# Designing a nanobody against a Flavobacterium PepSY-like protein

The target was a putative beta-lactamase-inhibitor-like PepSY-like domain-containing protein from Flavobacterium.

Target sequence: MKNLTLLFTLLTINLVIGQVQKQHVVEVPIEVSNAFEQAYPHKNVVWSSDFEGHNNQQLTYIAKFKVENREVAVHYDQAGHFELIEEALSLSGLKAAITKYIAKNYGTFKSTEAVKIIDSQNKTTYEVGITDNTYFFDLQFDDTGYFLQLIDKN

Starting nanobody, numbered sequentially along the chain: EVQLVESGGGLVQPGGSLRLSCAASGSIDNILLMAWYRQAPGKGRELVAGILSNGKINYADSVKGRFTISRDNAKNTLYLQMNSLRPEDTAVYYCAFLLEPDPTDPGGEYWGQGTLVTVSS

Folding the sequences together gives this model.
């Protein structure tokens, strides 16, 4: 079973980015744009792309848009296959197991953002960005709030 | 269980030097960050210097150019060379390691007991 240990990271849910003005135009394959429009018709989407996975060998297309005031990012491969969806989550919406783990093990760090991630096999994980203003890490948790891994963002 | 022990603190005149050491017990393969923090009387704990597992080093602006952080990975030992010491460097200095979890270690922050540095004429 493939897991979510790939290099998917927290979206920076930046208000500047969440609107549009990423003036950067990404050439999106027709298969990807069709898959997105079929699933999310009539959304004000901003596209980006990134090389992800081990050795950065997989080109991924990322559609950012809003649903009910929440930033959402959907990831597709080059052929338009859905890979995962990330949905912004308020820090107050984190499961207690997650907040307790962070407080116990990373007490010097503050949480800055959180996302809920649902992959193509419908498995849910949570990712929380933490920082001490100098160092940055993402912490990943399973759907029950148990810790999975740490991602070094430095 | 990881235990960190600082040494090298003491009383020094302004302009003097000290070298702090922090030794970790056991063999540790999963260190993400080795850092020195300090806490002056009546103040919060602040980062002094840190070194990431990839070798990247950061310094607080107040110590840049005067302090040098270094490590000996074979011994899991962290050092802080402190030169041109000033009265405002007076603090308890703490060694901290941030570990990635593995099957035998939950990871997270590990702290030493602290070593007092006093800079006074």
């Amino acid at each position: 079973m493939k897991n979510l240990t790939l290099l998917f990271t927290l979206l920076t849910i930046n208000l500047v980015i969440g609107q549009v003005q990423k003036q950067h135009v990404v050439e999106v394959p027709i298969e990807v744009s069709n898959a997105f429009e079929q699933a999310y018709p009539h959304k004000n989407v901003v596209w980006s792309s990134d090389f992800e996975g081990h050795n950065n060998q997989q080109l991924t297309y990322i559609a950012k848009f809003k649903v009910e005031n929440r930033e959402v990012a959907v990831h597709y491969d080059q052929a338009g296959h859905f890979e995962l969806i990330e949905e912004a989550l308020s820090l107050s919406g984190l499961k207690a197991a997650i907040t307790k783990y962070i407080a116990k093990n990373y007490g010097t760090f503050k949480s800055t953002e959180a996302v809920k991630i649902i992959d193509s096999q419908n498995k849910t994980t949570y990712e929380v960005g933490i920082t001490d203003n100098t160092y940055f890490f993402d912490l990943q948790f399973d759907d029950t709030g148990y810790f999975l891994q740490l991602i070094d963002k430095n | 269980e990881v235990q960190l022990v600082e040494s090298g603190g003491g009383l020094v005149q302004p302009g003097g030097s000290l070298r702090l050491s922090c030794a970790a017990s056991g063999s540790i393969d999963n260190i993400l960050l080795m850092a020195w923090y300090r806490q002056a009387p009546g103040k919060g704990r602040e980062l002094v210097a840190g070194i990431l597992s990839n070798g990247k080093i950061n310094y607080a602006d107040s110590v840049k150019g005067r302090f040098t952080i270094s490590r000996d990975n074979a011994k899991n030992t962290l050092y802080l060379q402190m030169n041109s010491l000033r009265p405002e460097d007076t603090a308890v200095y703490y060694c901290a390691f941030l570990l990635e979890p593995d099957p035998t270690d939950p990871g997270g922050e590990y702290w030493g007991q602290g070593t007092l540095v006093t800079v006074s004429s």

All structures and outcomes here were predicted by computer, and none was measured.

## Trial 1: L52R and L98R

The first trial put arginine in place of two binder leucines. L52 in CDR2 had rested against the target's Y135 and N154, and L98 in CDR3 against its Y106, F109 and F137.

Predicted affinity fell, so the starting design remained the running best. R52 added a salt bridge to the target's D152, but R98 lost F109 and F137, and the binder's E109 lost backbone hydrogen bonds. A charge probably suited that aromatic patch poorly, though neither mutation was tested alone.

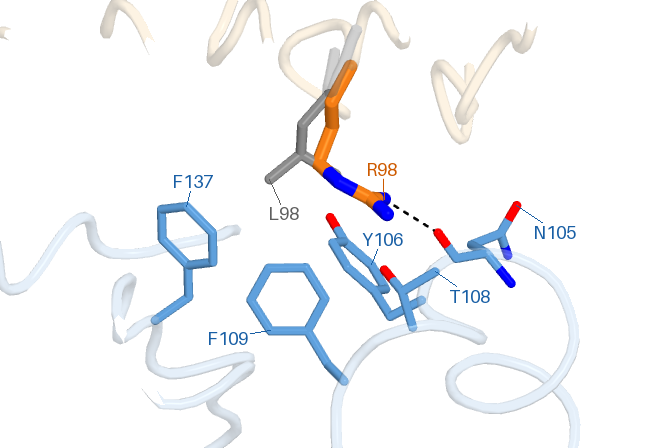
L98R with target residues N105, Y106, T108, F109 and F137; close-ups show the old side chain in gray, the new one in orange and the target in blue. Dashes in these pictures mark polar contacts in a single prediction; the discussion ignores those that don't recur across predictions.

## Trial 2: N58L

N58, in the binder's CDR2, touched the target's T134 and Y135 and hydrogen-bonded to Y135. It became leucine.

The variant was a far poorer predicted binder and could not be placed reliably on the target. Leucine is about the size of asparagine but lacks its amide, suggesting that the hydrogen bond mattered.

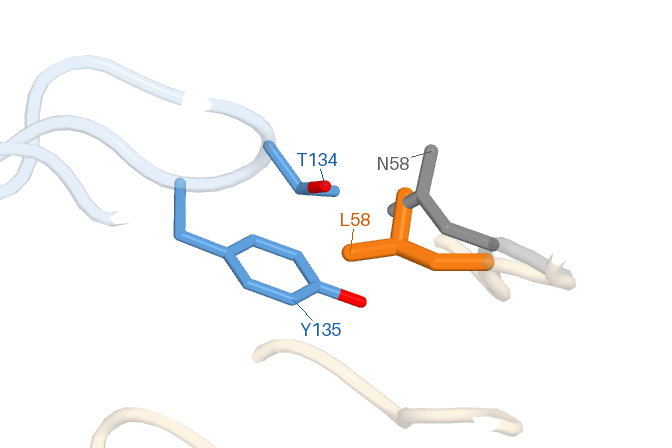
N58L laid onto the earlier design's pose, with target residues T134 and Y135.

## Trial 3: L99G and P106Q

Both mutations lay in CDR3. The binder's L99 had only grazed the target's Y106, while P106 made a backbone hydrogen bond to the target's Y101.

Predicted affinity rose, and this pair was carried forward in the new running best. G99 formed a backbone hydrogen bond to the target's Y106, whereas Q106 gave up the Y101 bond and merely brushed K104 and N105. The binder's L98 also reached the target's L150. Both changes loosen the backbone and may have let the loop settle, but their contributions could not be separated.

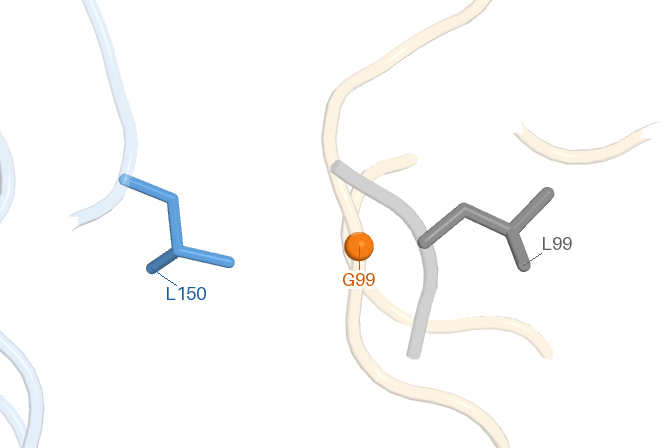
L99G with target residue L150.

## Trial 4: G50N and S53R

In CDR2, G50 hydrogen-bonded through its backbone to the target's Y135, and S53 lightly touched the target's D152. They became asparagine and arginine.

Predicted affinity dropped sharply against the running best. N50 still bonded to Y135 and R53 formed a salt bridge with D152, but the binder's L32, L33 and Y37 each lost an interaction. The added bulk may have shifted the binder, although either mutation could have been responsible.

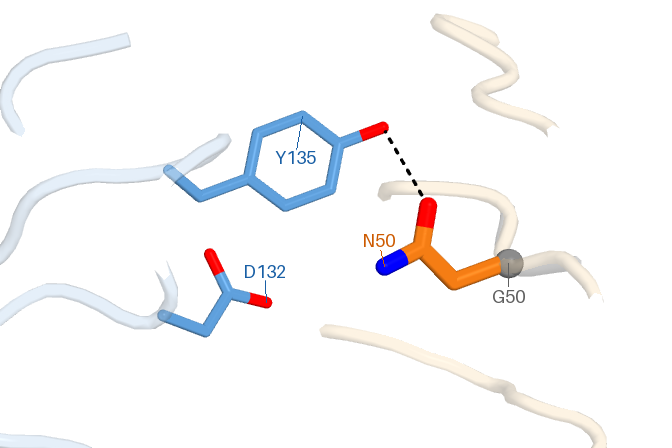
G50N, with the old binder laid onto the new pose, beside target residues D132 and Y135.

## Trial 5: E109Q

The binder's E109, in CDR3, lay against the target's Y106 and T108. It hydrogen-bonded to the backbone of N105, G107 and T108, and to the T108 side chain. This trial swapped its acid for an amide.

The result was a better predicted binder and became the running best. Q109 kept those hydrogen bonds and now packed against the target's Y106 and F109. Elsewhere, the binder's G107 gained a backbone bond to the target's Y101, while G99 lost its own to Y106. Glutamine plausibly preserved the polar network without the cost of burying a charge.

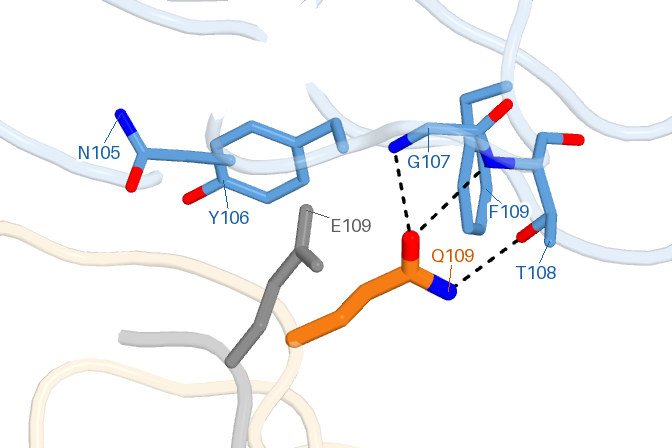
E109Q, with the old binder laid onto the new pose, beside target residues N105, Y106, G107, T108 and F109.

## Trial 6: I51L

I51 in CDR2, which made only glancing contact with the target's Y135, was changed to its isomer leucine.

Predicted affinity fell steeply. L51 was just as peripheral, yet the binder's G107 and G108 lost their backbone hydrogen bonds and Y37 left the target's T108. The local contacts did not explain this; isoleucine may have supported the nanobody's own structure.

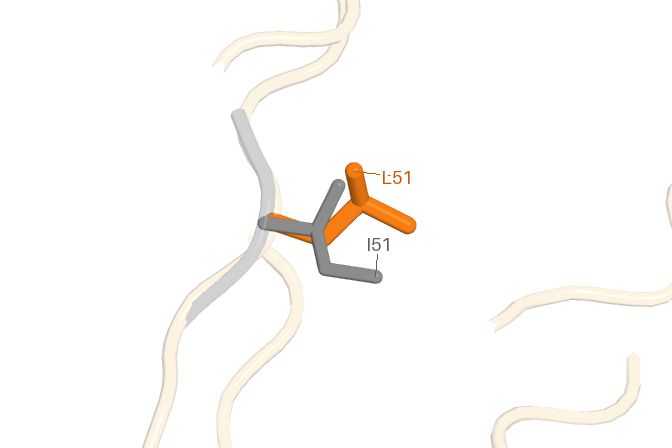
I51L, with no target residue close enough to be drawn.

## Trial 7: L33G and L98F

L33 in CDR1, which leaned on the target's Y135, became glycine. L98, nestled among the target's Y106, F109, F137 and L150, became phenylalanine.

Together they gave a much poorer predicted binder, with no trustworthy model of the complex. Glycine may have left a gap, phenylalanine may have crowded the patch, or both.

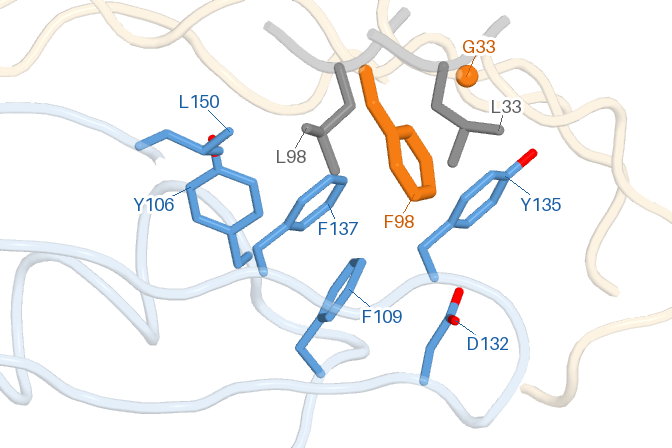
L98F and L33G with target residues Y106, F109, D132, Y135, F137 and L150.

## Trial 8: L33P

Here the binder's L33 alone was changed, with proline replacing the side chain that met the target's Y135.

Predicted affinity plunged, and the binding position became uncertain. Proline has less reach than leucine and constrains the backbone, and either feature could have disturbed the fit.

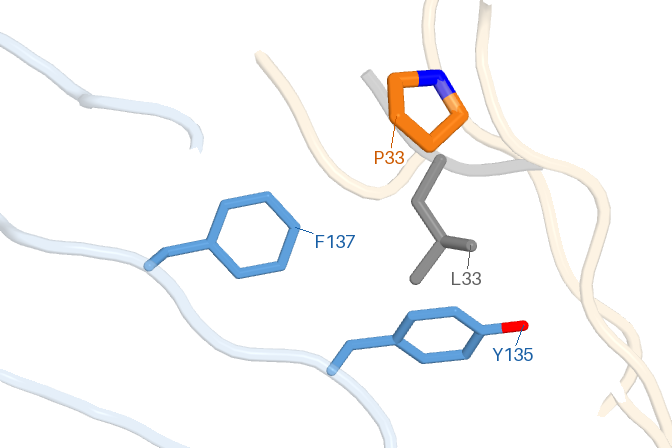
L33P laid onto the earlier design's pose, with target residues Y135 and F137.

## Trial 9: G107Q

The binder's G107, in CDR3, made a backbone hydrogen bond to the target's Y101. It was replaced with glutamine.

This was a far poorer predicted binder than the running best. Q107 lost that bond and only skimmed the target's N105, and neighboring G108 lost its bond to the target's Y106. The loop probably needed glycine's small size or flexibility to present its backbone here.

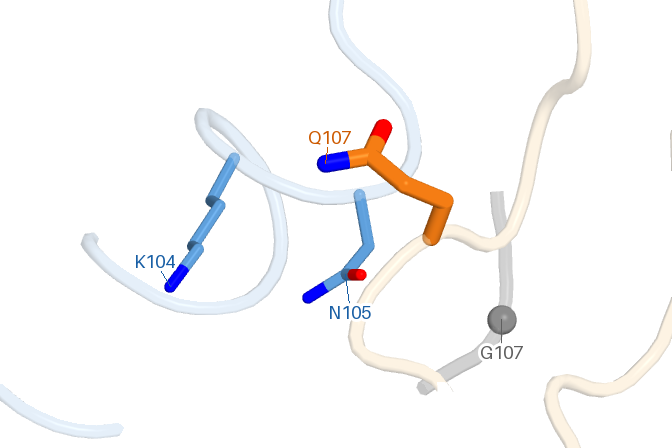
G107Q, with the old binder laid onto the new pose, beside target residues K104 and N105.

## Trial 10: L33W

Tryptophan took the place of the binder's L33, the CDR1 contact with the target's Y135.

A large fall in predicted affinity followed, and no dependable pose emerged. Together with the proline result, this suggested that the site needed a particular shape, and that being hydrophobic was not enough.

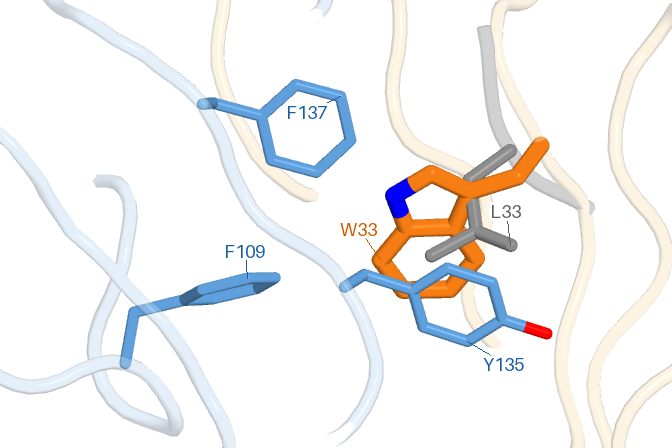
L33W with target residues F109, Y135 and F137.

## Trial 11: E100R and Q109Y

E100 in CDR3 lay against the target's F147 and bonded to the backbone of L150. Q109 held the hydrogen-bond network around the target's N105, G107 and T108. They became arginine and tyrosine.

Predicted affinity fell a long way. R100 kept the L150 bond but left F147. Y109 still packed against the target's Y106 and F109 but made none of glutamine's hydrogen bonds. That loss was a plausible cause, though the charge reversal at position 100 may also have contributed.

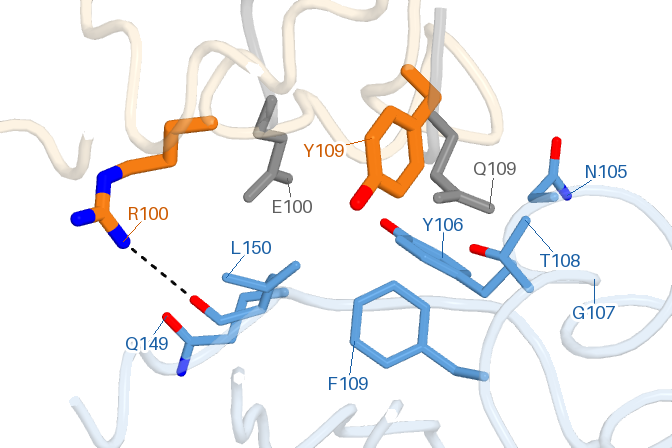
Q109Y and E100R with target residues N105, Y106, G107, T108, F109, Q149 and L150.

## Trial 12: L32F and L33D

In CDR1, L32 touched the target's F137, L150 and D152, and L33 touched its Y135. This trial substituted phenylalanine and aspartate, respectively.

The pair made a much poorer predicted binder whose placement was unresolved. Aspartate put a charge where leucine had met an aromatic ring, a likely liability, so little could be concluded about F32 itself.

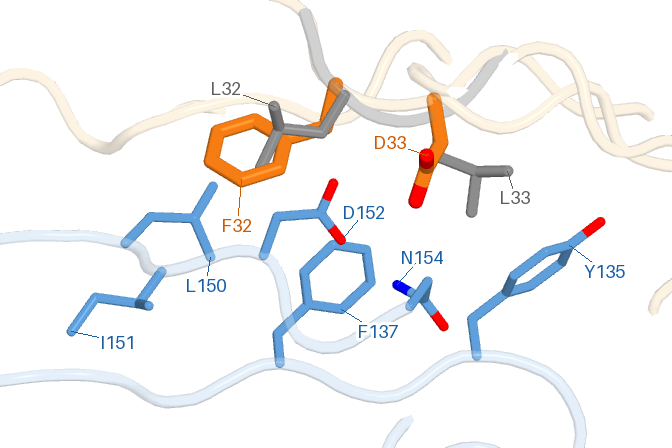
L33D and L32F laid onto the earlier design's pose, with target residues Y135, F137, L150, I151, D152 and N154.

## Trial 13: L98I and E100D

Two conservative CDR3 mutations came together. L98 had contacted the target's Y106, F109, F137 and L150, while E100 touched F147 and bonded to the L150 backbone.

Predicted affinity declined sharply. I98 retained only Y106 and F137, and D100 touched L150 without the hydrogen bond or the F147 contact. The binder's G107 and G108 also lost their backbone bonds. Both replacements probably lacked reach, though their effects were not isolated.

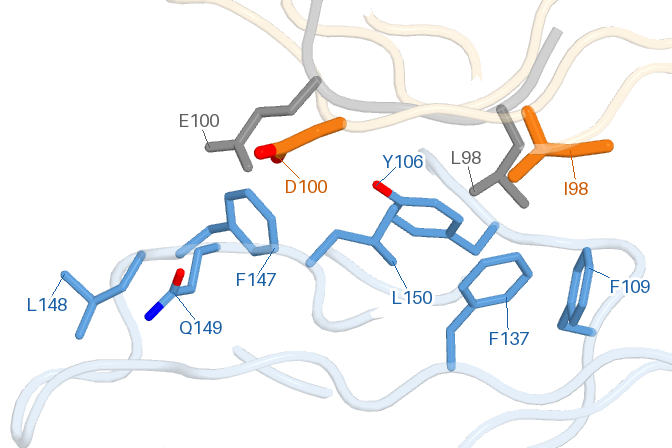
L98I and E100D with target residues Y106, F109, F137, F147, L148, Q149 and L150.

## Trial 14: L33I and N58M

The binder's L33 and N58 both met the target's Y135, with N58 also hydrogen-bonding to it and touching T134. They became isoleucine and methionine.

The variant was a far poorer predicted binder and could not be positioned with confidence. Like leucine earlier, methionine removed the amide at position 58, which may have been enough regardless of I33.

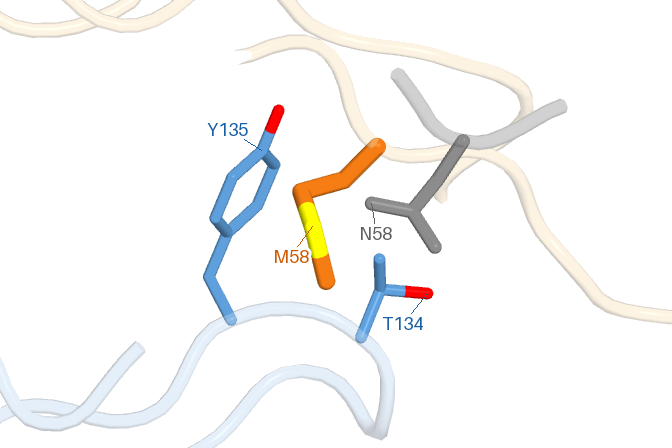
N58M with target residues T134 and Y135.

## Trial 15: L98D

Aspartate replaced the binder's L98, which sat against the target's Y106, F109, F137 and L150.

Predicted affinity fell heavily, leaving no reliable pose. A short, charged side chain would probably cover this oily patch poorly and be costly to strip of water.

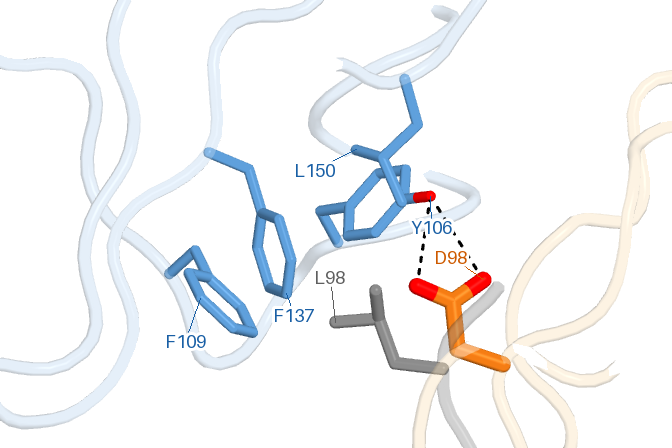
L98D with target residues Y106, F109, F137 and L150.

## Trial 16: L33M and G50D

The binder's L33 packed against the target's Y135, and G50 bonded to the same tyrosine through its backbone. They became methionine and aspartate.

This too was a much poorer predicted binder, with no convincing model of the complex. As with asparagine earlier, a side chain at position 50 may have crowded Y135, but M33 could also have been the cause.

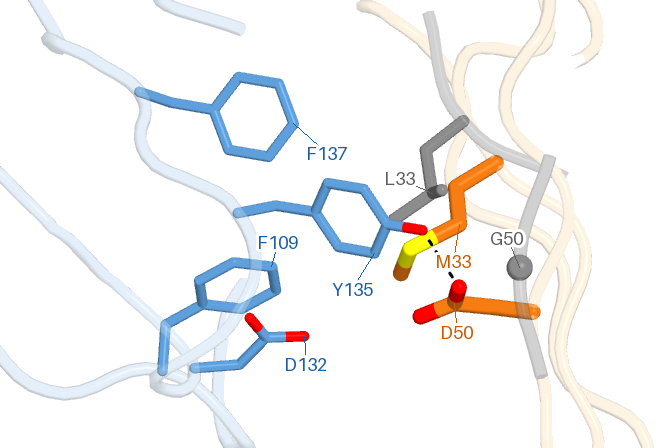
L33M and G50D with target residues F109, D132, Y135 and F137.

## The best design

The best design came from trial 5 and carried L99G, P106Q and E109Q, all in CDR3. It was a far better predicted binder than the starting nanobody, and its interface was modelled with confidence.

Final sequence: EVQLVESGGGLVQPGGSLRLSCAASGSIDNILLMAWYRQAPGKGRELVAGILSNGKINYADSVKGRFTISRDNAKNTLYLQMNSLRPEDTAVYYCAFLGEPDPTDQGGQYWGQGTLVTVSS

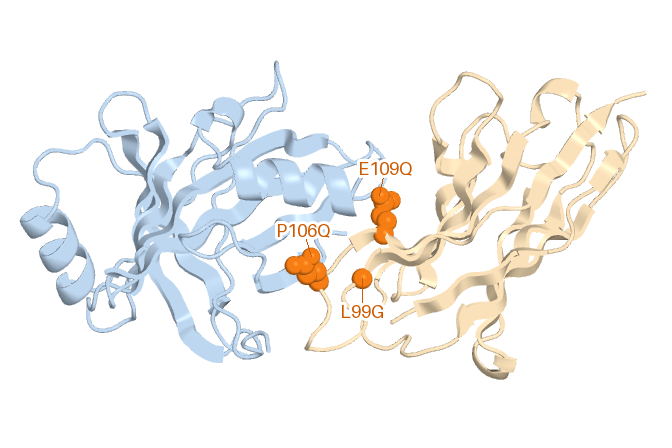
The final complex, with the target in pale blue, the binder in pale orange and the side chains that differ from the start as orange spheres.

## What this target wants from a binder

The predictions favored leucine at binder position 98, covering the target's Y106, F109, F137 and L150, with L32 meeting the same patch. Around the target's Y135, they favored the binder's L33, the amide of N58 and probably a glycine at position 50.

Along the target's Y101 to F109 stretch, they favored neutral hydrogen bonding from the binder's Q109 and the backbones of G107 and G108. G99 and Q106 helped as a pair, and E100 supplied a link to the target's F147 and L150.

The predictions argued against a charge at binder position 98, proline or tryptophan at 33, a hydrophobic residue at 58, added bulk at 107 and even leucine at 51. New salt bridges to the target's D152 did not rescue variants that lost contacts elsewhere.